Side-chain substitutions in a minibinder against a Bacillota helix-turn-helix protein

A leucine near the start of a helix marks this site on the target, a DNA-binding helix-turn-helix protein from Bacillota. Flanked by a serine and a glutamate, it belongs to a hydrophobic patch that also includes isoleucines and tyrosines and is bordered by polar loops. An 83-residue minibinder was modelled with two helices lying across this patch. All structures and effects on binding described here were inferred by computation, not observed in experiments.

Target sequence: MFATRYKNIGLKIAYYRKKKGYTQAELAERIGMSAAYLGQIERGNRGNSFSLETLYQIADALEIDVNLLIKNEMLA

Starting binder sequence: HNKKLERVKEIIKDTIELIINIILLFVPTIKNLIKEYKDKLKSGKGDPKDIIKEFIERVRREIIIFLKLIKDVLINFREELAQ

Predicted structure:
Amino acid sequence: MFATRYKNIGLKIAYYRKKKGYTQAELAERIGMSAAYLGQIERGNRGNSFSLETLYQIADALEIDVNLLIKNEMLA
Amino acid sequence: HNKKLERVKEIIKDTIELIINIILLFVPTIKNLIKEYKDKLKSGKGDPKDIIKEFIERVRREIIIFLKLIKDVLINFREELAQ
Repeated sequence: MFATRYKNIGLKIAYYRKKKGYTQAELAERIGMSAAYLGQIERGNRGNSFSLETLYQIADALEIDVNLLIKNEMLA
Repeated sequence: HNKKLERVKEIIKDTIELIINIILLFVPTIKNLIKEYKDKLKSGKGDPKDIIKEFIERVRREIIIFLKLIKDVLINFREELAQ
């Protein structure tokens, strides 16, 4: 219910995706997932929490350290 | 002098928080895999042996990634303390 952690991760994914210049569709294609699923991840929708593999793949496609998404610190 | 102590305390706190966050992501990942593959078995579609084999492989990959994340955090912790 109060999945603040997933919401914060999703916000960071959206931030770094936009900084990289990707649309949701472009990032989703690079990872091999649907744009709808990536959109759910970015919105922090808890019904389909994502795997560690998925999070690592997102970070790899964005060329960032996955720990930037995982740490508690707010977006810079 | 106290500045070095405060830095060490912060490094420890940050490391513990990262490990906790990784565990809190890992547990639901495994729970969701269990649910997904239970639903696949209940559907009656496909060979149950192949479904179970796929589940074990997916869990194995998540464990390997989890351990890699923990190892990287501990390596960074050691390096920060050495400074």

On the binder's first helix, Leu18, Ile22 and Leu25 gathered around target Ile70, while Glu17, Asn21 and Asn32 made hydrogen bonds. On the second, Ile65, Phe66 and Leu69 rested against target Leu52, and Arg61 and Glu62 met the polar residues beside it. Each variant was made from the best design so far, called the working design, and compared with it. Substitutions always refer to the binder.

The variant N21S/N32E was predicted to be harmful and was set aside. Binder Asn21 had lain against target Ile70 and hydrogen-bonded to its backbone, as well as to Arg5 and Asn72. The shorter serine kept only the bond to Arg5. Further along the helix, binder Asn32 had bonded to target Ser49, which the new glutamate merely grazed. Both substitutions removed polar contacts, so either could have been responsible.

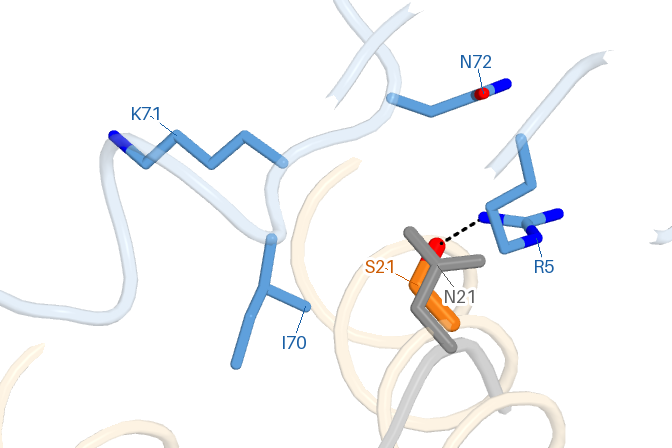
N21S beside target Arg5, Ile70, Lys71 and Asn72, with the old side chain in gray, the new one in orange and target residues in blue. Here and below, any dashes link polar atoms that lie close in one sampled model; a bond that most other predictions lack is treated as absent in the text.

With R61K/F66L, the modelled interface deteriorated. In the working design, binder Arg61 formed a salt bridge with target Glu53, and binder Phe66 leaned on target Leu52. The variant could not be placed reliably on the target, so its contacts are unknown. Lysine keeps the charge but lacks arginine's broad hydrogen-bonding group, and leucine offers less surface than phenylalanine, so even these conservative changes may have loosened the fit.

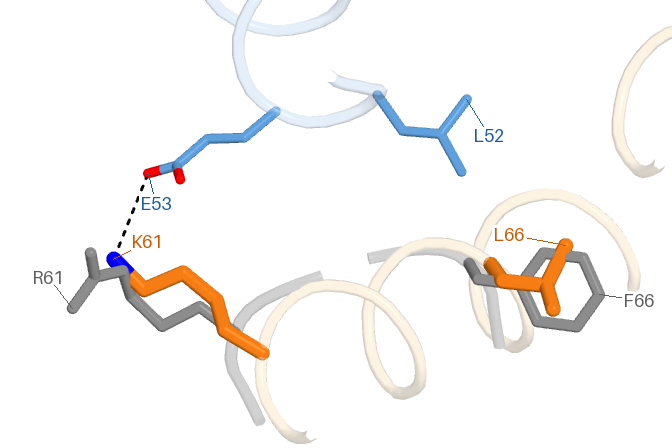
R61K and F66L with target Leu52 and Glu53.

E62Q/V73E was expected to reduce affinity sharply. Binder Glu62 had hydrogen-bonded to target Ser51 and to the backbone of Leu52 and Glu53, whereas binder Val73 had only brushed target Asn67. No dependable binding arrangement emerged for the variant. Backbone NH groups at the start of a helix are good partners for a carboxylate, and neutral glutamine may have served them less well, although the new charge at position 73 could also have contributed.

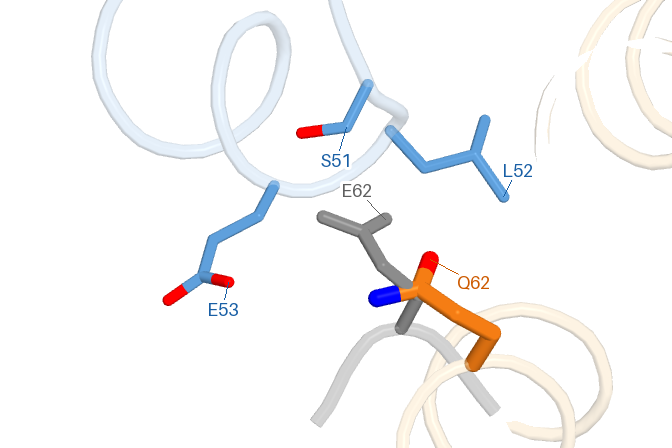
E62Q with target Ser51, Leu52 and Glu53.

The single substitution T29L was predicted to be harmful. Thr29, on the binder's first helix, had sat against target Ser51, and with leucine in its place the binder's position became uncertain. A plausible reading is that this spot beside a target loop suits a small polar side chain better than a larger, purely hydrophobic one.

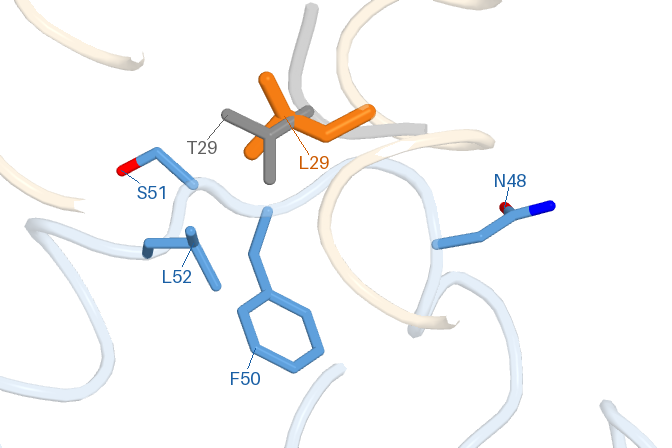
T29L with target Asn48, Phe50, Ser51 and Leu52.

L18I/F66W brought a large drop in predicted affinity. Binder Leu18 had nestled among target Asn67, Ile70 and Lys71, while binder Phe66 touched target Leu52. The modelled complex was too uncertain to show new contacts. Both replacements remain hydrophobic, which points to shape as a possible cause: isoleucine branches close to the backbone, and tryptophan needs more room than phenylalanine.

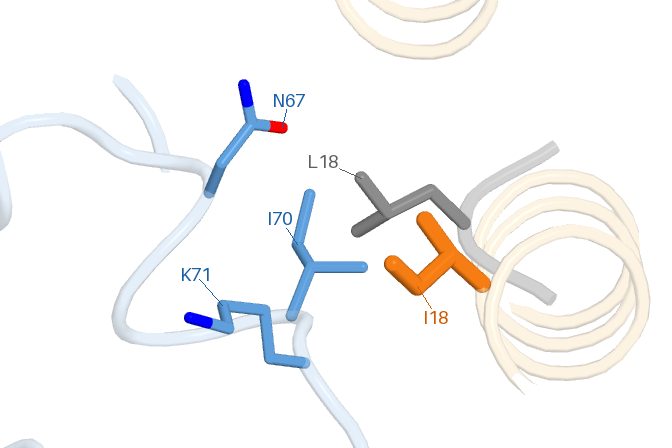
L18I with target Asn67, Ile70 and Lys71.

The modelled interface deteriorated severely with L18H/L69Y. These binder leucines had covered different parts of the hydrophobic patch, Leu18 around target Ile70 and Leu69 at target Leu52. Histidine and tyrosine bring rigid rings with polar groups, which may be hard to bury there. With no trustworthy structure for the variant, their effects could not be separated.

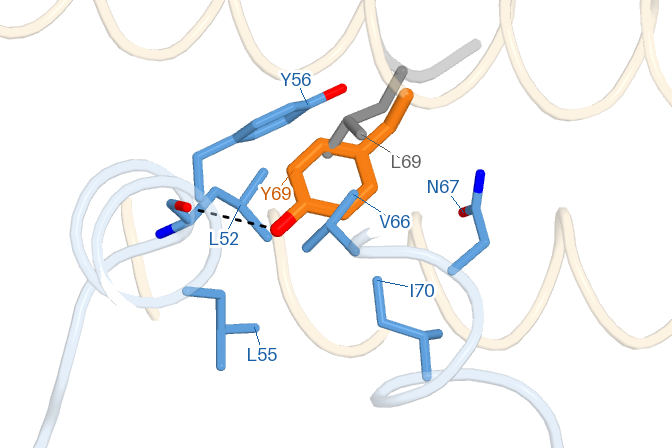
L69Y with target Leu52, Leu55, Tyr56, Val66, Asn67 and Ile70.

L24Y/E62R was predicted to be very harmful, leaving the starting sequence as the working design. Binder Leu24 had made only glancing contact with target Arg5, while binder Glu62 had bonded to the target segment from Ser51 to Glu53. Arginine might look attractive here, since it removes a negative charge close to target Glu53, but it cannot accept hydrogen bonds from backbone NH groups. That explanation is tentative, because the variant found no convincing placement and also carried the tyrosine.

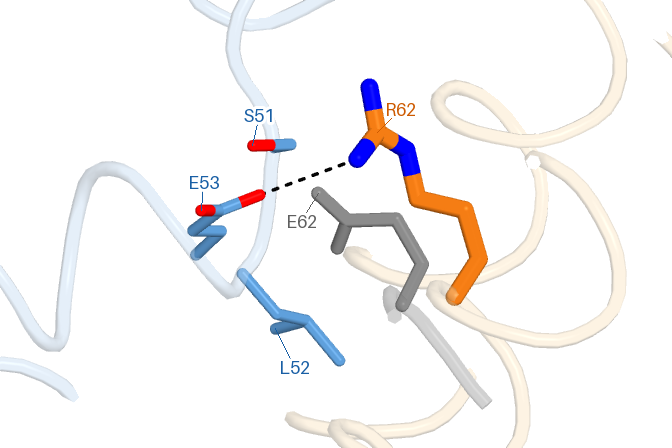
E62R with target Ser51, Leu52 and Glu53.

P28N was expected to enhance affinity, and it entered the working design. Pro28, in the binder's first helix, had scarcely reached target Tyr6, whereas asparagine both lay against that tyrosine and hydrogen-bonded to it. Removing a proline may also have eased the helix by restoring a backbone NH. These benefits apparently outweighed the loss of contact between target Leu52 and binder Leu25 and Phe26's neighbour on the second helix, Phe66.

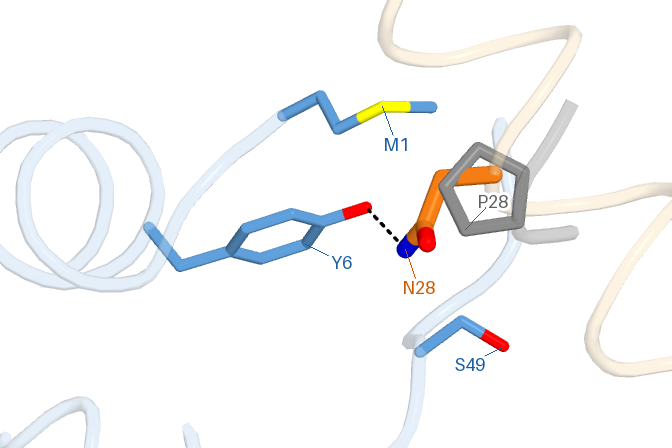
P28N with target Met1, Tyr6 and Ser49.

For L24K/E62D, computed affinity fell steeply. The complex was too poorly defined for contacts to be read. Aspartate retains the charge of binder Glu62 but is one carbon shorter, so it may have failed to reach target Ser51 and the adjoining backbone. Lysine at binder position 24 could also have been unwelcome near the positive charge of target Arg5.

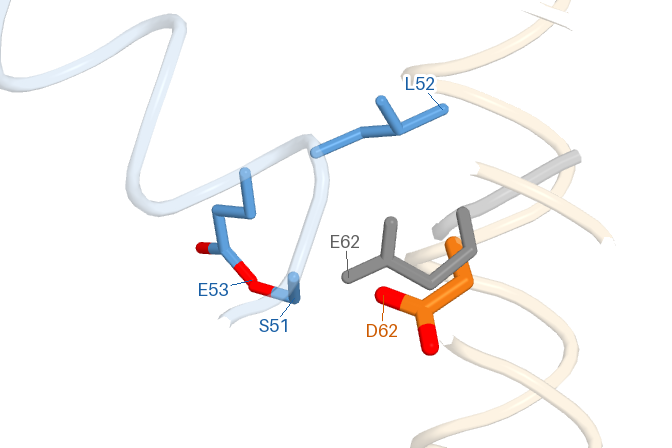
E62D with target Ser51, Leu52 and Glu53.

The modelled interface improved with L69V/D72S, and both substitutions were carried forward. Binder Leu69 had by now been touching target Leu52, Tyr56 and Ile70, and the smaller valine settled against Tyr56 and Val66. One turn along the second helix, Asp72 had hardly met target Tyr56, whereas serine formed a hydrogen bond to target Asn67. Elsewhere, binder Thr29 took over from Glu62 in bonding to the backbone of target Leu52, binder Phe66 regained its contact with that leucine, and binder Glu62 came to rest against target Glu53. This variant alone could not show which substitution mattered more.

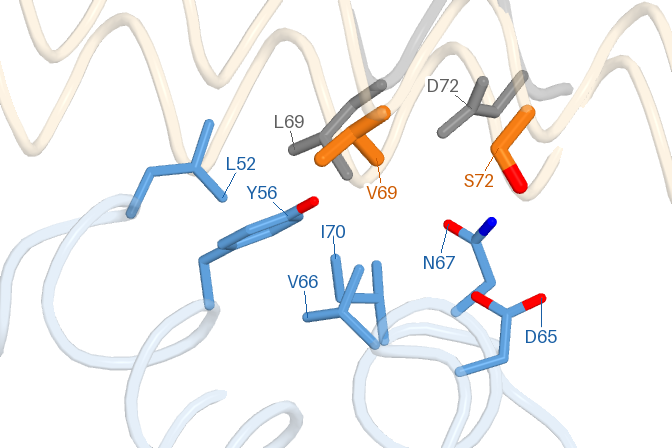
L69V and D72S with target Leu52, Tyr56, Asp65, Val66, Asn67 and Ile70.

N21L/I65N was expected to reduce affinity greatly. Leucine at binder position 21 gave up the hydrogen bonds to target Arg5, Asn72 and the Ile70 backbone, and lay instead against Phe2, Arg5 and Tyr6. Binder Ile65 had covered target Leu52, Glu53 and Tyr56, but asparagine reached only Tyr56. The whole binder shifted, and new contacts, including a salt bridge from its Glu17 to target Arg5, did not compensate. The likely lesson is that polar and hydrophobic side chains each need matching surroundings, though the cost cannot be divided between the two positions.

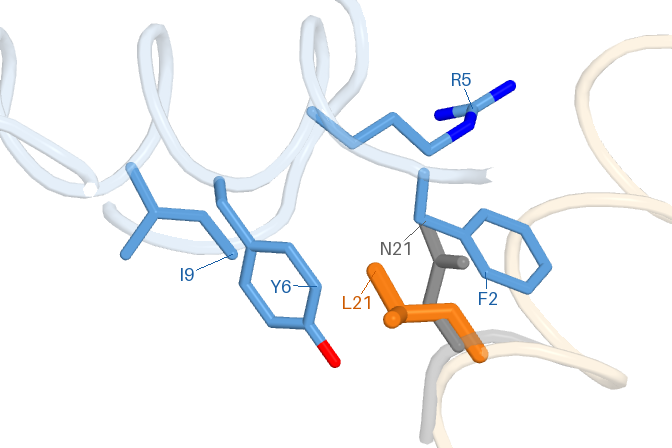
N21L with target Phe2, Arg5, Tyr6 and Ile9, the old binder superimposed on the new pose.

N21S/T29L was predicted to be strongly harmful. In the working design, binder Asn21 and Thr29 bonded to the target backbone at Ile70 and Leu52, respectively. Serine has a shorter reach than asparagine, and a leucine side chain cannot hydrogen-bond, so the first helix may have lost its hold in both places. The variant yielded no reliable arrangement in which to check this.

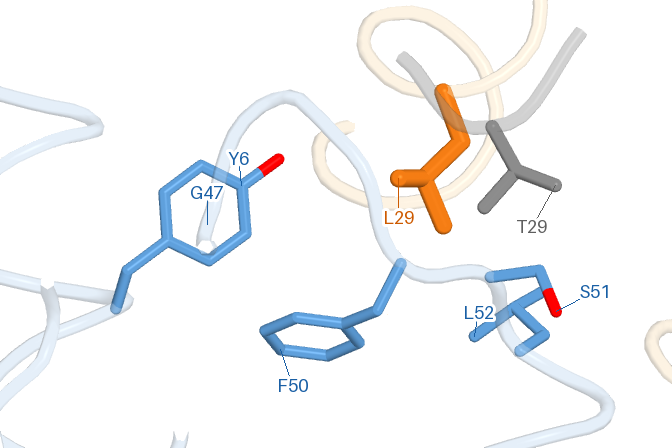
T29L with target Tyr6, Gly47, Phe50, Ser51 and Leu52.

The reversion V69L was predicted to be harmless but no real help, so valine stayed. Leucine kept the contacts with target Tyr56 and Val66 and added Leu52, which also regained contact with binder Leu25 and a backbone bond to binder Glu62. These additions brought no evident benefit. Because leucine and valine served about equally, the earlier gain from L69V/D72S probably came from the serine.

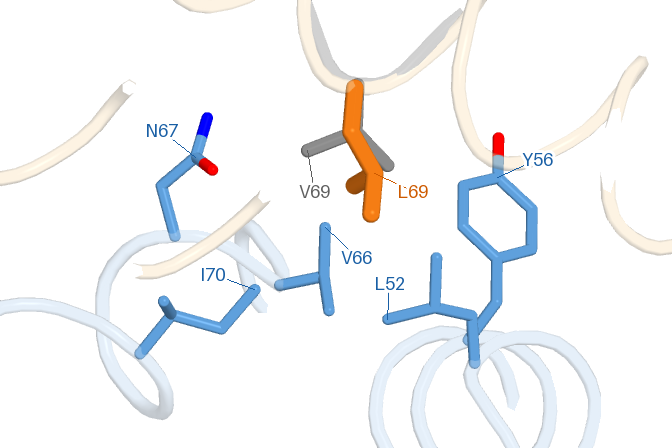
V69L with target Leu52, Tyr56, Val66, Asn67 and Ile70.

With V69A, the modelled interface deteriorated. Alanine still touched target Tyr56 but no longer reached Val66, and the hydrogen bond from binder Ser72 to target Asn67 disappeared. Position 69 therefore seemed to need more hydrophobic bulk than a methyl group, perhaps both to fill its own space and to keep the nearby serine aligned.

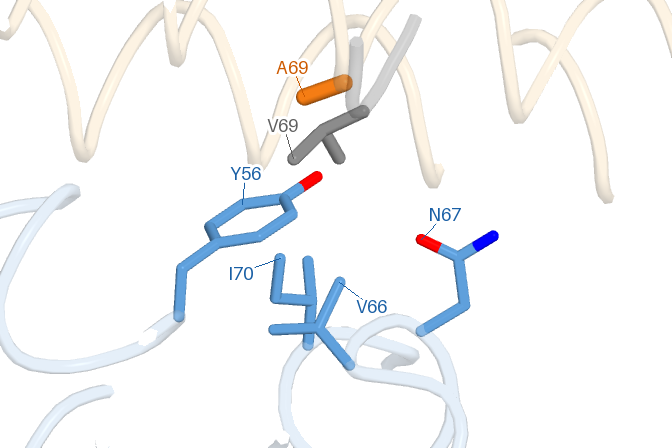
V69A with target Tyr56, Val66, Asn67 and Ile70.

E10K/V73A was predicted to be helpful, and the pair joined the working design. Their own contacts do not explain why: neither residue at binder position 10 engaged the target consistently, and alanine, like valine, only skimmed target Asn67. The changes lay elsewhere. Binder Lys68 settled on target Tyr56, the backbone of binder Val69 bonded to target Asn67, and binder Ser72 gained a bond to target Asp65. Binder Asp14 also ceased to lie near the like charge of target Glu73. A smaller residue at position 73 may have let the second helix sit closer, or the lysine may have improved the charge balance, but neither was tested alone.

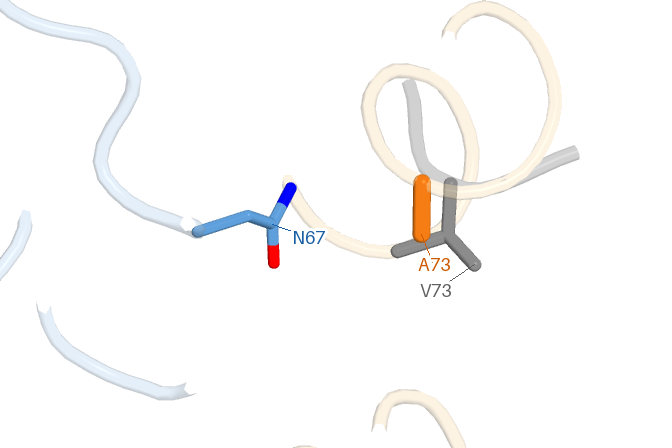
V73A with target Asn67.

E62M was expected to reduce affinity by a wide margin. Methionine still lay against target Glu53 but lost the hydrogen bonds to that residue's backbone and to Ser51. The salt bridge from binder Arg61 to target Glu53 went too, as did the contacts of binder Leu25 with target Ile9 and binder Phe26 with target Leu52, although Leu25 now reached that leucine. This variant isolated position 62, and it suggested that the glutamate's hydrogen bonds were worth much more than relief from the neighbouring negative charge.

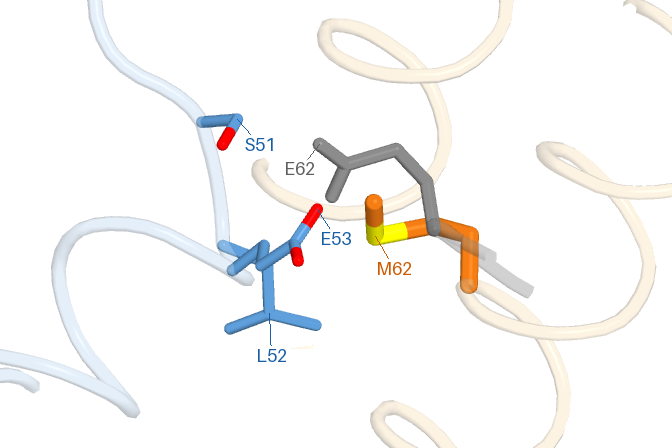
E62M with target Ser51, Leu52 and Glu53.

K68R left predicted affinity essentially unchanged and was not adopted. Binder Lys68 had rested on target Tyr56, which arginine only grazed. Meanwhile, target Glu73 formed a salt bridge with binder Lys10 but again came close to binder Asp14. These gains and losses may have cancelled, or each may have mattered little.

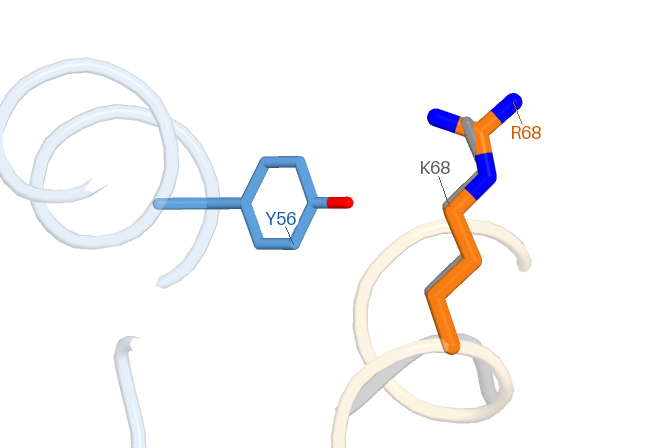
K68R with target Tyr56.

The best design overall carried E10K/P28N/L69V/D72S/V73A. Its interface was modelled with confidence, and it was predicted to be far better than the starting binder.

Final binder sequence: HNKKLERVKKIIKDTIELIINIILLFVNTIKNLIKEYKDKLKSGKGDPKDIIKEFIERVRREIIIFLKVIKSALINFREELAQ

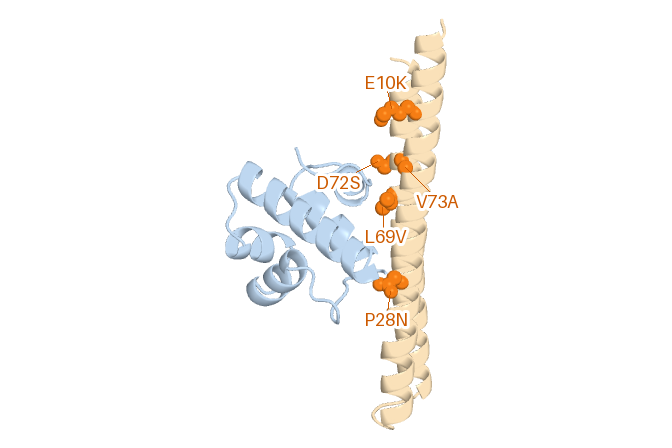
The whole final complex, with the target in pale blue, the binder in pale orange and the side chains that differ from the start as orange spheres.

For this target, the predictions favor a hydrophobic centre bordered by well-placed hydrogen bonds. The centre uses binder Leu18, Ile22 and Leu25 around target Ile70, and binder Phe26, Ile65 and Phe66 on target Leu52. Binder position 69 suits valine or leucine against target Tyr56 and Val66. Among the polar positions, the strongest case is for glutamate at 62, facing target Ser51 and the Glu53 backbone. Single substitutions also support asparagine at 28, beside target Tyr6, and threonine at 29, beside target Ser51. Paired substitutions point less directly to asparagine at 21 for target Arg5, Ile70 and Asn72, arginine at 61 for target Glu53, and serine at 72 for target Asp65 and Asn67. Binder Lys10 and Ala73 are supported only as a pair.

The predictions argue against replacing binder Glu62, shrinking position 69 to alanine, placing leucine at 29 or leaving proline at 28. With less certainty, they also disfavor giving up the amide at 21, making position 65 polar, putting tyrosine at 69, or reshaping the hydrophobic side chains at 18 and 66.